The target is a BON domain-containing protein from the Patescibacteria group, possibly represented here by a single domain.

Target sequence: MLTTANAQSLVKVIVEQQRMIIGPLAVEQANKVDGLTITVDLNEVTISGDPKKILMDLVDQYRRLFGQVSVEACKESIKKTLHQIPRQDIPDFLV

Starting minibinder sequence: SEVAKQAAIEKLDGYLIVATRLKEKAFEIQDANGTKEIERLIAEVEDIIDKIPRLVIKLRKGILTVEEVYEKIEEYGFEESLEELYKKIMN

Backbone model:
């Protein structure tokens, strides 16, 4: 199962990459995800609930507002981090 | 230069913020009283929202230069379009 710690790392990387593309909206929109809180400096990520669902909801938040290009950016941003997480713990929608 | 690239990205970010607020407001209007006009306005806003992240990505990847991004901003008319859409959606 995906651990909260691994999910927090993925969230930070995804939001950081989104911020490079959509600016301040990246953090703002991430904080609209139920069970997810992230500071503007990205240094503190709090996950309350199922980490896999929260990651899914985060990607869906970006996709709903900004389209498929944001989903592709999410997948690209995590490639460098994925080698540190067992494949069975990586949600399929991120591969 | 990196300063010029960052300035262009910040300009695009500003347009995206406005467009996103307009989309959110237009959805509120559609939910309350959906009309053909509000559907058309949403489509116009979504077109802008689609173009802006693509320009940022191309600039960061070096596919477009800073000058080419500013030419696209002028060609697409983001400032003028967003001003007109703001009047139609927020009033």

All structures and effects on binding described here come from computational predictions of the complex, not from measurements.

## Variant 1: K23L

K23L, in helix 1 of the binder, is expected to reduce affinity relative to the starting design. Lys23 donates a hydrogen bond to the backbone of target Leu65, which leucine's side chain cannot do, and the variant cannot be placed reliably on the target. The starting interface may depend on that bond.

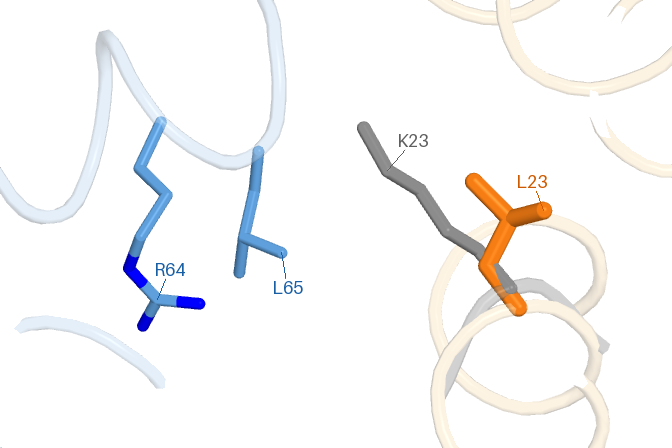
K23L laid onto the earlier design's pose, with the old side chain in gray, the new one in orange, and target Arg64 and Leu65 in blue. The close-ups each come from a single predicted structure, whose polar contacts are dashed; the text goes by what most predictions agree on, which may be fewer bonds.

## Variant 2: E24Q

E24Q, also in helix 1, comes out behind in the prediction. Binder Glu24 forms a salt bridge with target Lys32. Glutamine is similar in size but neutral, so the lost charge plausibly explains why no clear binding mode emerges.

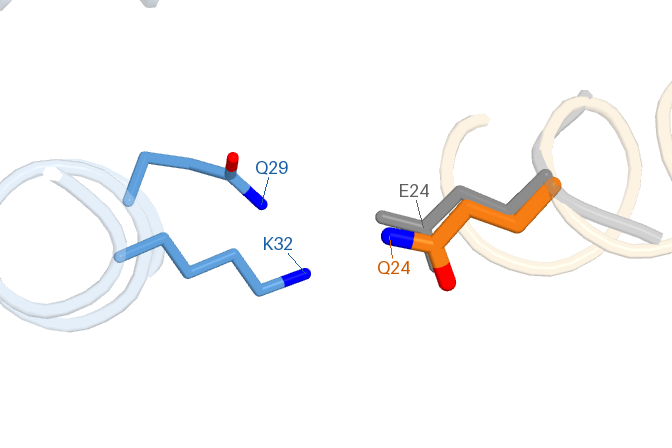
E24Q overlaid on the earlier pose, with target Gln29 and Lys32.

## Variant 3: T20Q

The helix 1 mutation T20Q underperforms in silico. Binder Thr20 rests against target Leu25, whereas the glutamine variant has no dependable placement. A longer polar side chain may be hard to accommodate against this nonpolar surface.

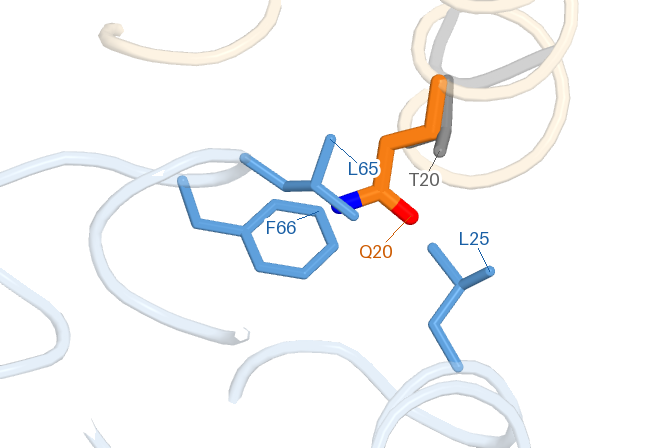
T20Q overlaid on the earlier pose, with target Leu25, Leu65 and Phe66.

## Variant 4: I17V

I17V leaves predicted affinity about unchanged and is not kept. Valine is one carbon smaller but preserves this helix 1 contact with target Leu25, and binder Asp13 gains a contact with target Ile22. The position appears to tolerate a modest trim.

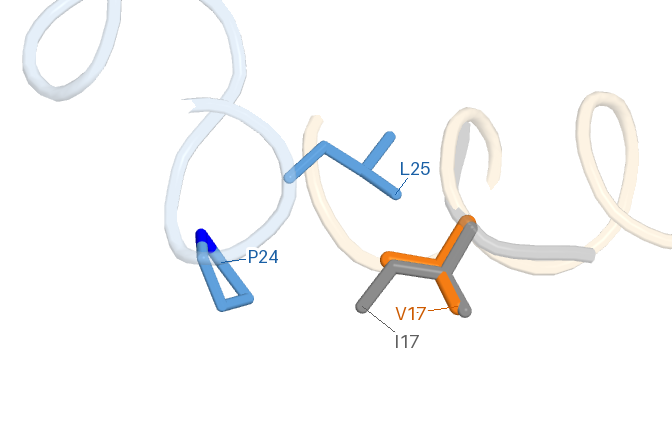
I17V beside target Pro24 and Leu25.

## Variant 5: K23Y

K23Y is predicted to destabilize the complex. The flexible lysine that reaches the backbone of target Leu65 gives way to a rigid aromatic side chain, and the binder's position becomes uncertain. Tyrosine can donate a hydrogen bond, but perhaps not with the geometry available here.

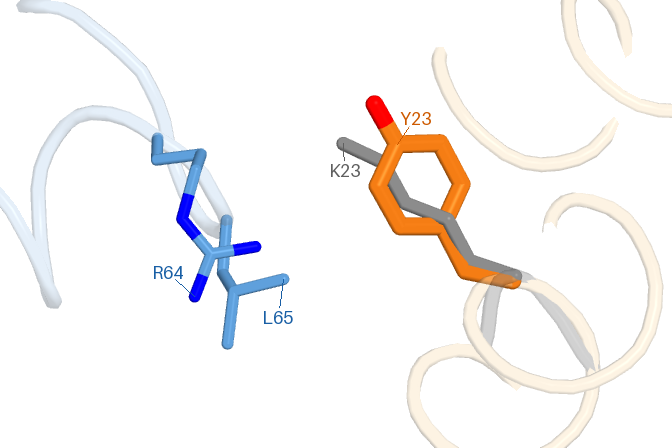
K23Y superimposed on the earlier pose, near target Arg64 and Leu65.

## Variant 6: I17S

With I17S, the design falls behind in the prediction. Binder Ile17 lies against target Leu25, and the serine variant yields no trustworthy arrangement of the two chains. Since valine is tolerated, serine is probably too small or too polar to cover the target's leucine.

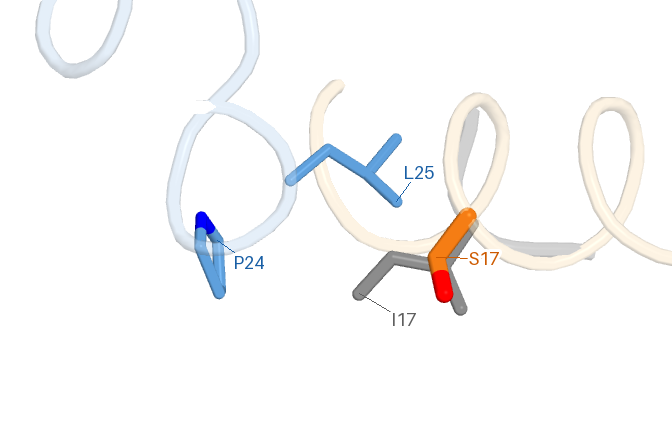
I17S superimposed on the earlier pose, near target Pro24 and Leu25.

## Variant 7: T20L

T20L is predicted to be harmful. Leucine is a chemical match for target Leu25, which the original threonine touches, yet the modelled complex is poorly defined. Both glutamine and leucine are larger than threonine, suggesting that room is limited at binder position 20.

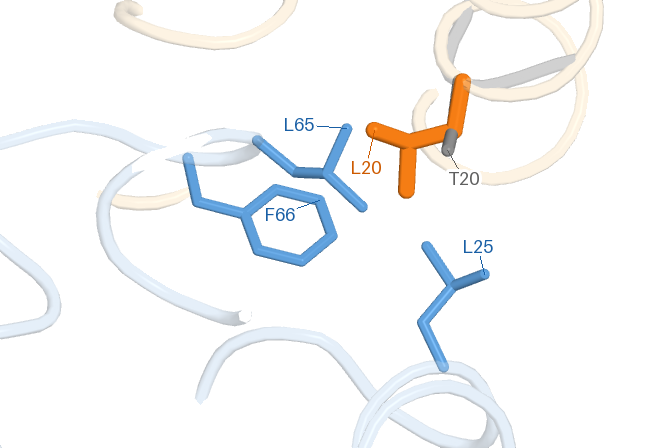
T20L laid onto the earlier pose, with target Leu25, Leu65 and Phe66.

## Variant 8: I57S

In helix 2 of the binder, I57S is expected to reduce affinity. Ile57 makes a hydrophobic contact with target Ile21, and with serine the binder finds no convincing placement. Loss of nonpolar surface is the likely cause.

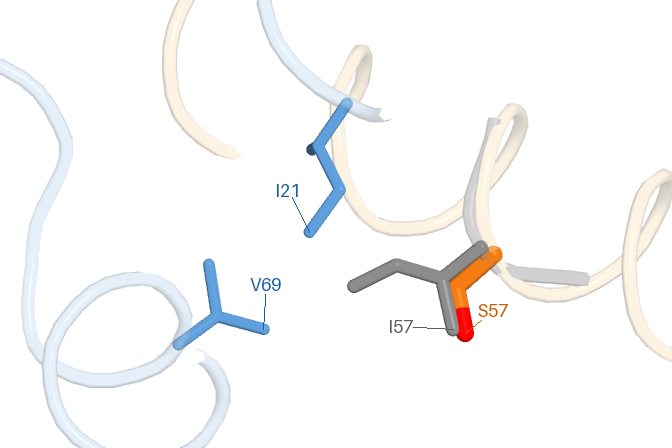
I57S laid onto the earlier pose, with target Ile21 and Val69.

## Variant 9: R21M

R21M underperforms in silico, leaving the starting design as the current lead. Binder Arg21, in helix 1, forms a salt bridge with target Glu28. Methionine is long and flexible but uncharged, which may be why the variant's binding mode is unresolved.

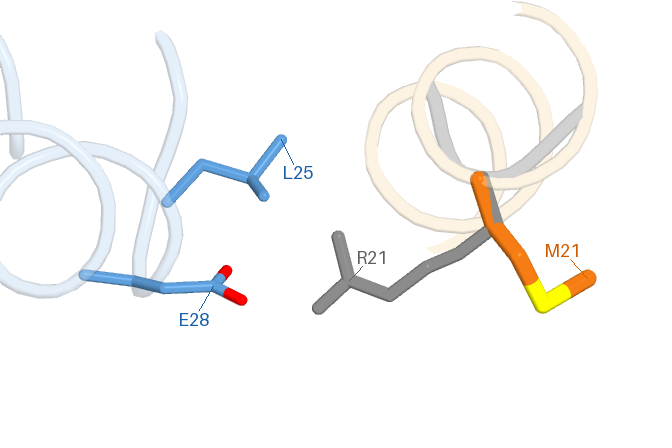
R21M overlaid on the earlier pose, with target Leu25 and Glu28.

## Variant 10: D13F

D13F is expected to enhance affinity greatly, and this variant becomes the current lead. Asp13, in binder helix 1, only grazes target Ile21, Ile22, Gly23 and Pro24, whereas phenylalanine sits firmly against this stretch. Here the target turns from one helix into the next through Gly23. A broad aromatic ring probably suits this largely nonpolar corner better than a carboxylate, which is costly to remove from water.

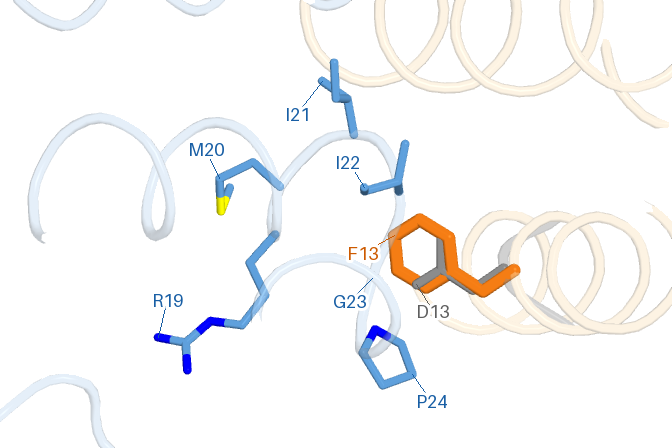
D13F with target Arg19, Met20, Ile21, Ile22, Gly23 and Pro24.

## Variant 11: I49F

Added to the D13F design, I49F comes out far behind in the prediction and is discarded. Both the old and new helix 2 side chains contact target Phe66, but binder Thr20 loses the contact it makes with that residue in the current lead. The bulkier ring may disturb the fit of both binder helices around target Phe66.

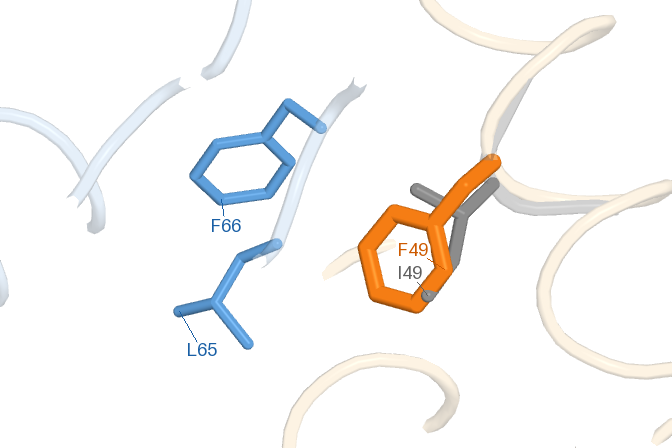
I49F beside target Leu65 and Phe66.

## Variant 12: P53I

P53I outperforms the current lead in silico by a wide margin and is carried forward with D13F. Pro53, in binder helix 2, makes only glancing contact with target Ile21, Ile22 and Val69. Isoleucine nestles against target Ile22 and Phe66, probably filling out the hydrophobic core of the interface. Replacing proline also restores a backbone hydrogen-bond donor and may steady the helix, although this variant cannot separate the two effects.

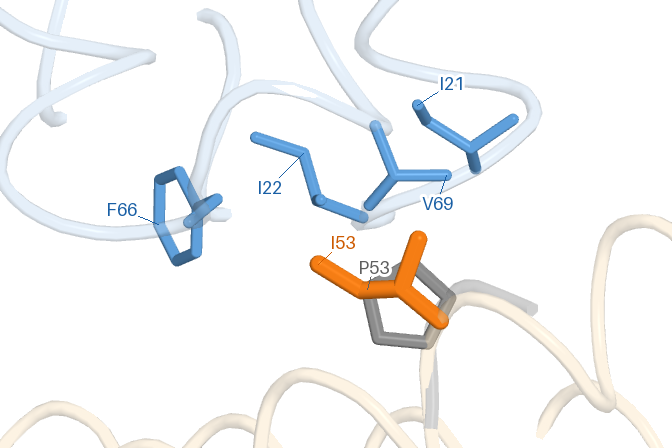
P53I among target Ile21, Ile22, Phe66 and Val69.

## Variant 13: D50F

D50F is predicted to be harmless but no better, so D13F+P53I remains the current lead. Asp50, in binder helix 2, just brushes target Val69, and phenylalanine finds no consistent partner. Elsewhere, binder Glu24 loses its close approach to the like-charged target Glu28, and binder Arg54 loses contact with target Val69. These changes may offset each other.

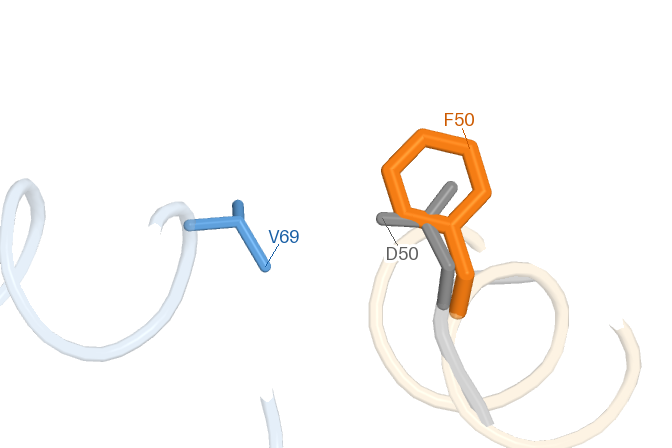
D50F near target Val69.

## Variant 14: R60N

R60N is predicted to destabilize the complex and is not retained. Arg60, in binder helix 2, hydrogen-bonds to the backbone of target Met20 and also lies against that residue. Asparagine keeps only the hydrogen bond, which suggests that packing by the long arginine side chain contributes in its own right.

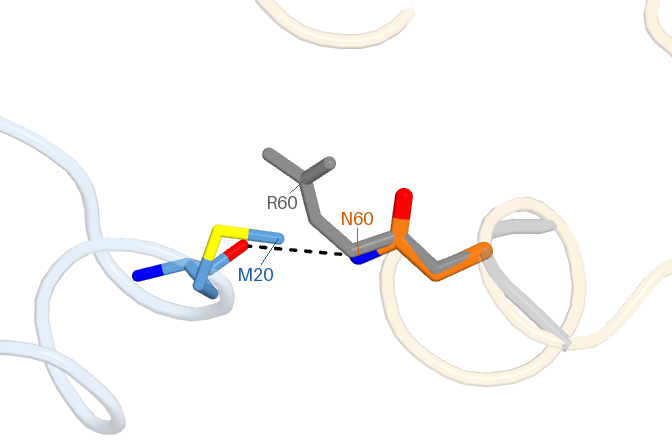
R60N beside target Met20.

## Variant 15: I57L

I57L comes out level with the current lead in the prediction and is not adopted. Leucine maintains the contact with target Ile21 and reaches target Ala73, while binder Phe27 gains a contact with target Leu65. The added contacts bring no clear computed benefit.

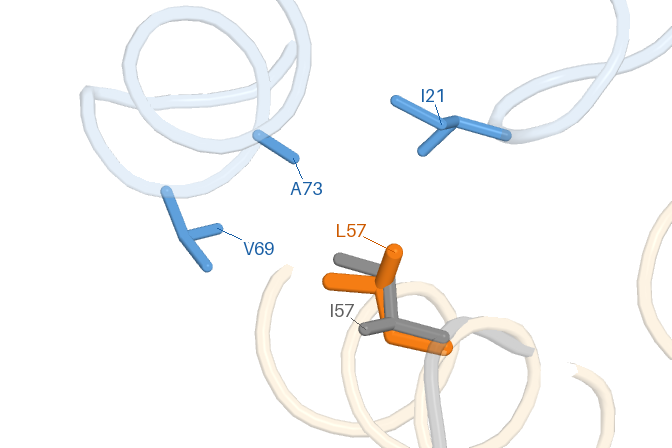
I57L with target Ile21, Val69 and Ala73.

## Variant 16: I57M

Expected affinity is essentially the same with I57M, and the current lead stands. Methionine still meets target Ile21 and extends to target Val69. Together with the leucine result and the earlier serine result, this suggests that hydrophobic bulk matters more than exact shape at binder position 57.

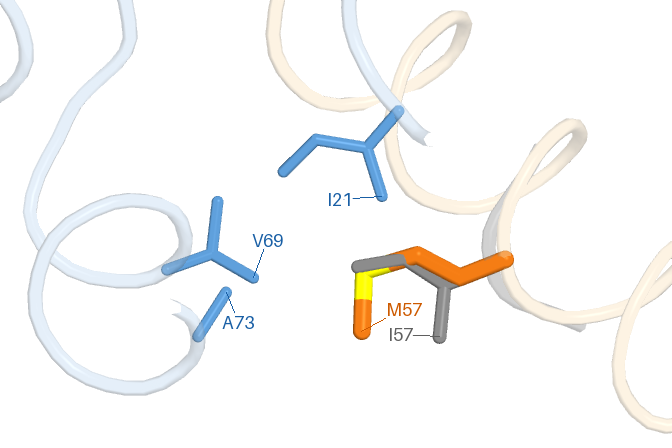
I57M with target Ile21, Val69 and Ala73.

## Variant 17: K23I

K23I is neutral in silico and is not carried forward. In the current lead, Lys23 hydrogen-bonds to the backbones of target Arg64 and Leu65 and leans on the latter. Isoleucine gives up these bonds and only skims target Leu65, which binder Phe27 now contacts. That contact may compensate, or D13F+P53I may make the lysine dispensable. Leucine and tyrosine were tested only in the starting design, so the effects of side chain and background cannot be separated.

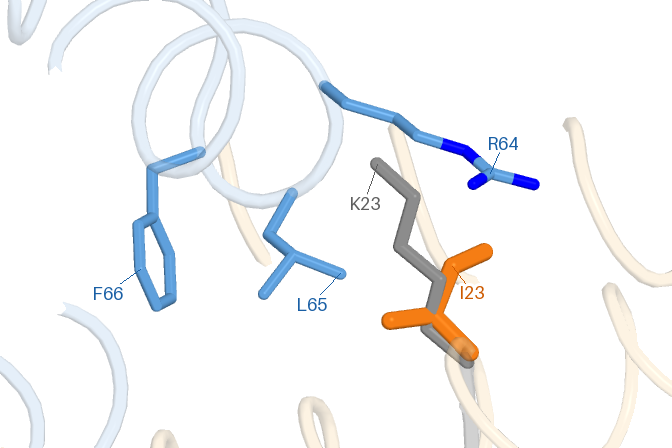
K23I near target Arg64, Leu65 and Phe66.

## Final design and target preferences

The best design overall is D13F+P53I, which is modelled with a confident interface and comes out far ahead of the starting design in the prediction.

Final sequence: SEVAKQAAIEKLFGYLIVATRLKEKAFEIQDANGTKEIERLIAEVEDIIDKIIRLVIKLRKGILTVEEVYEKIEEYGFEESLEELYKKIMN

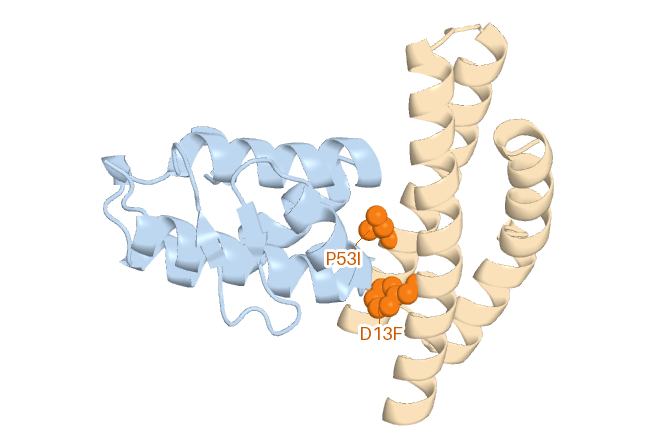
The final complex, with the target in pale blue, the binder in pale orange, and the D13F+P53I side chains as orange spheres.

The predictions favor a binder that covers the nonpolar surface formed by target Ile21, Ile22, Leu25 and Phe66. The large computed gains come from an aromatic ring at binder position 13, over the turn at target Gly23, and a branched aliphatic side chain at binder position 53. Binder Leu16, Ile17, Ile49, Val56 and Ile57 complete this hydrophobic face. Position 17 also accepts valine, and position 57 accepts leucine or methionine, while position 20 does best with the compact threonine among the residues tried.

Around this core, the predictions favor complementary charges, with binder Arg21 opposite target Glu28 and binder Glu24 opposite target Lys32. They also prefer a long side chain at binder position 60 that both hydrogen-bonds to target Met20 and rests against it. Binder Lys23 appears important in the starting design but can give way to isoleucine in the final one.

The binder changes to avoid, according to the models, are extra bulk at positions 20 and 49, serine at 17 or 57, loss of charge at 21 or 24, and shortening Arg60 to asparagine. Added hydrophobic surface appears most useful where a marginal contact can become a close fit against the target's nonpolar patch.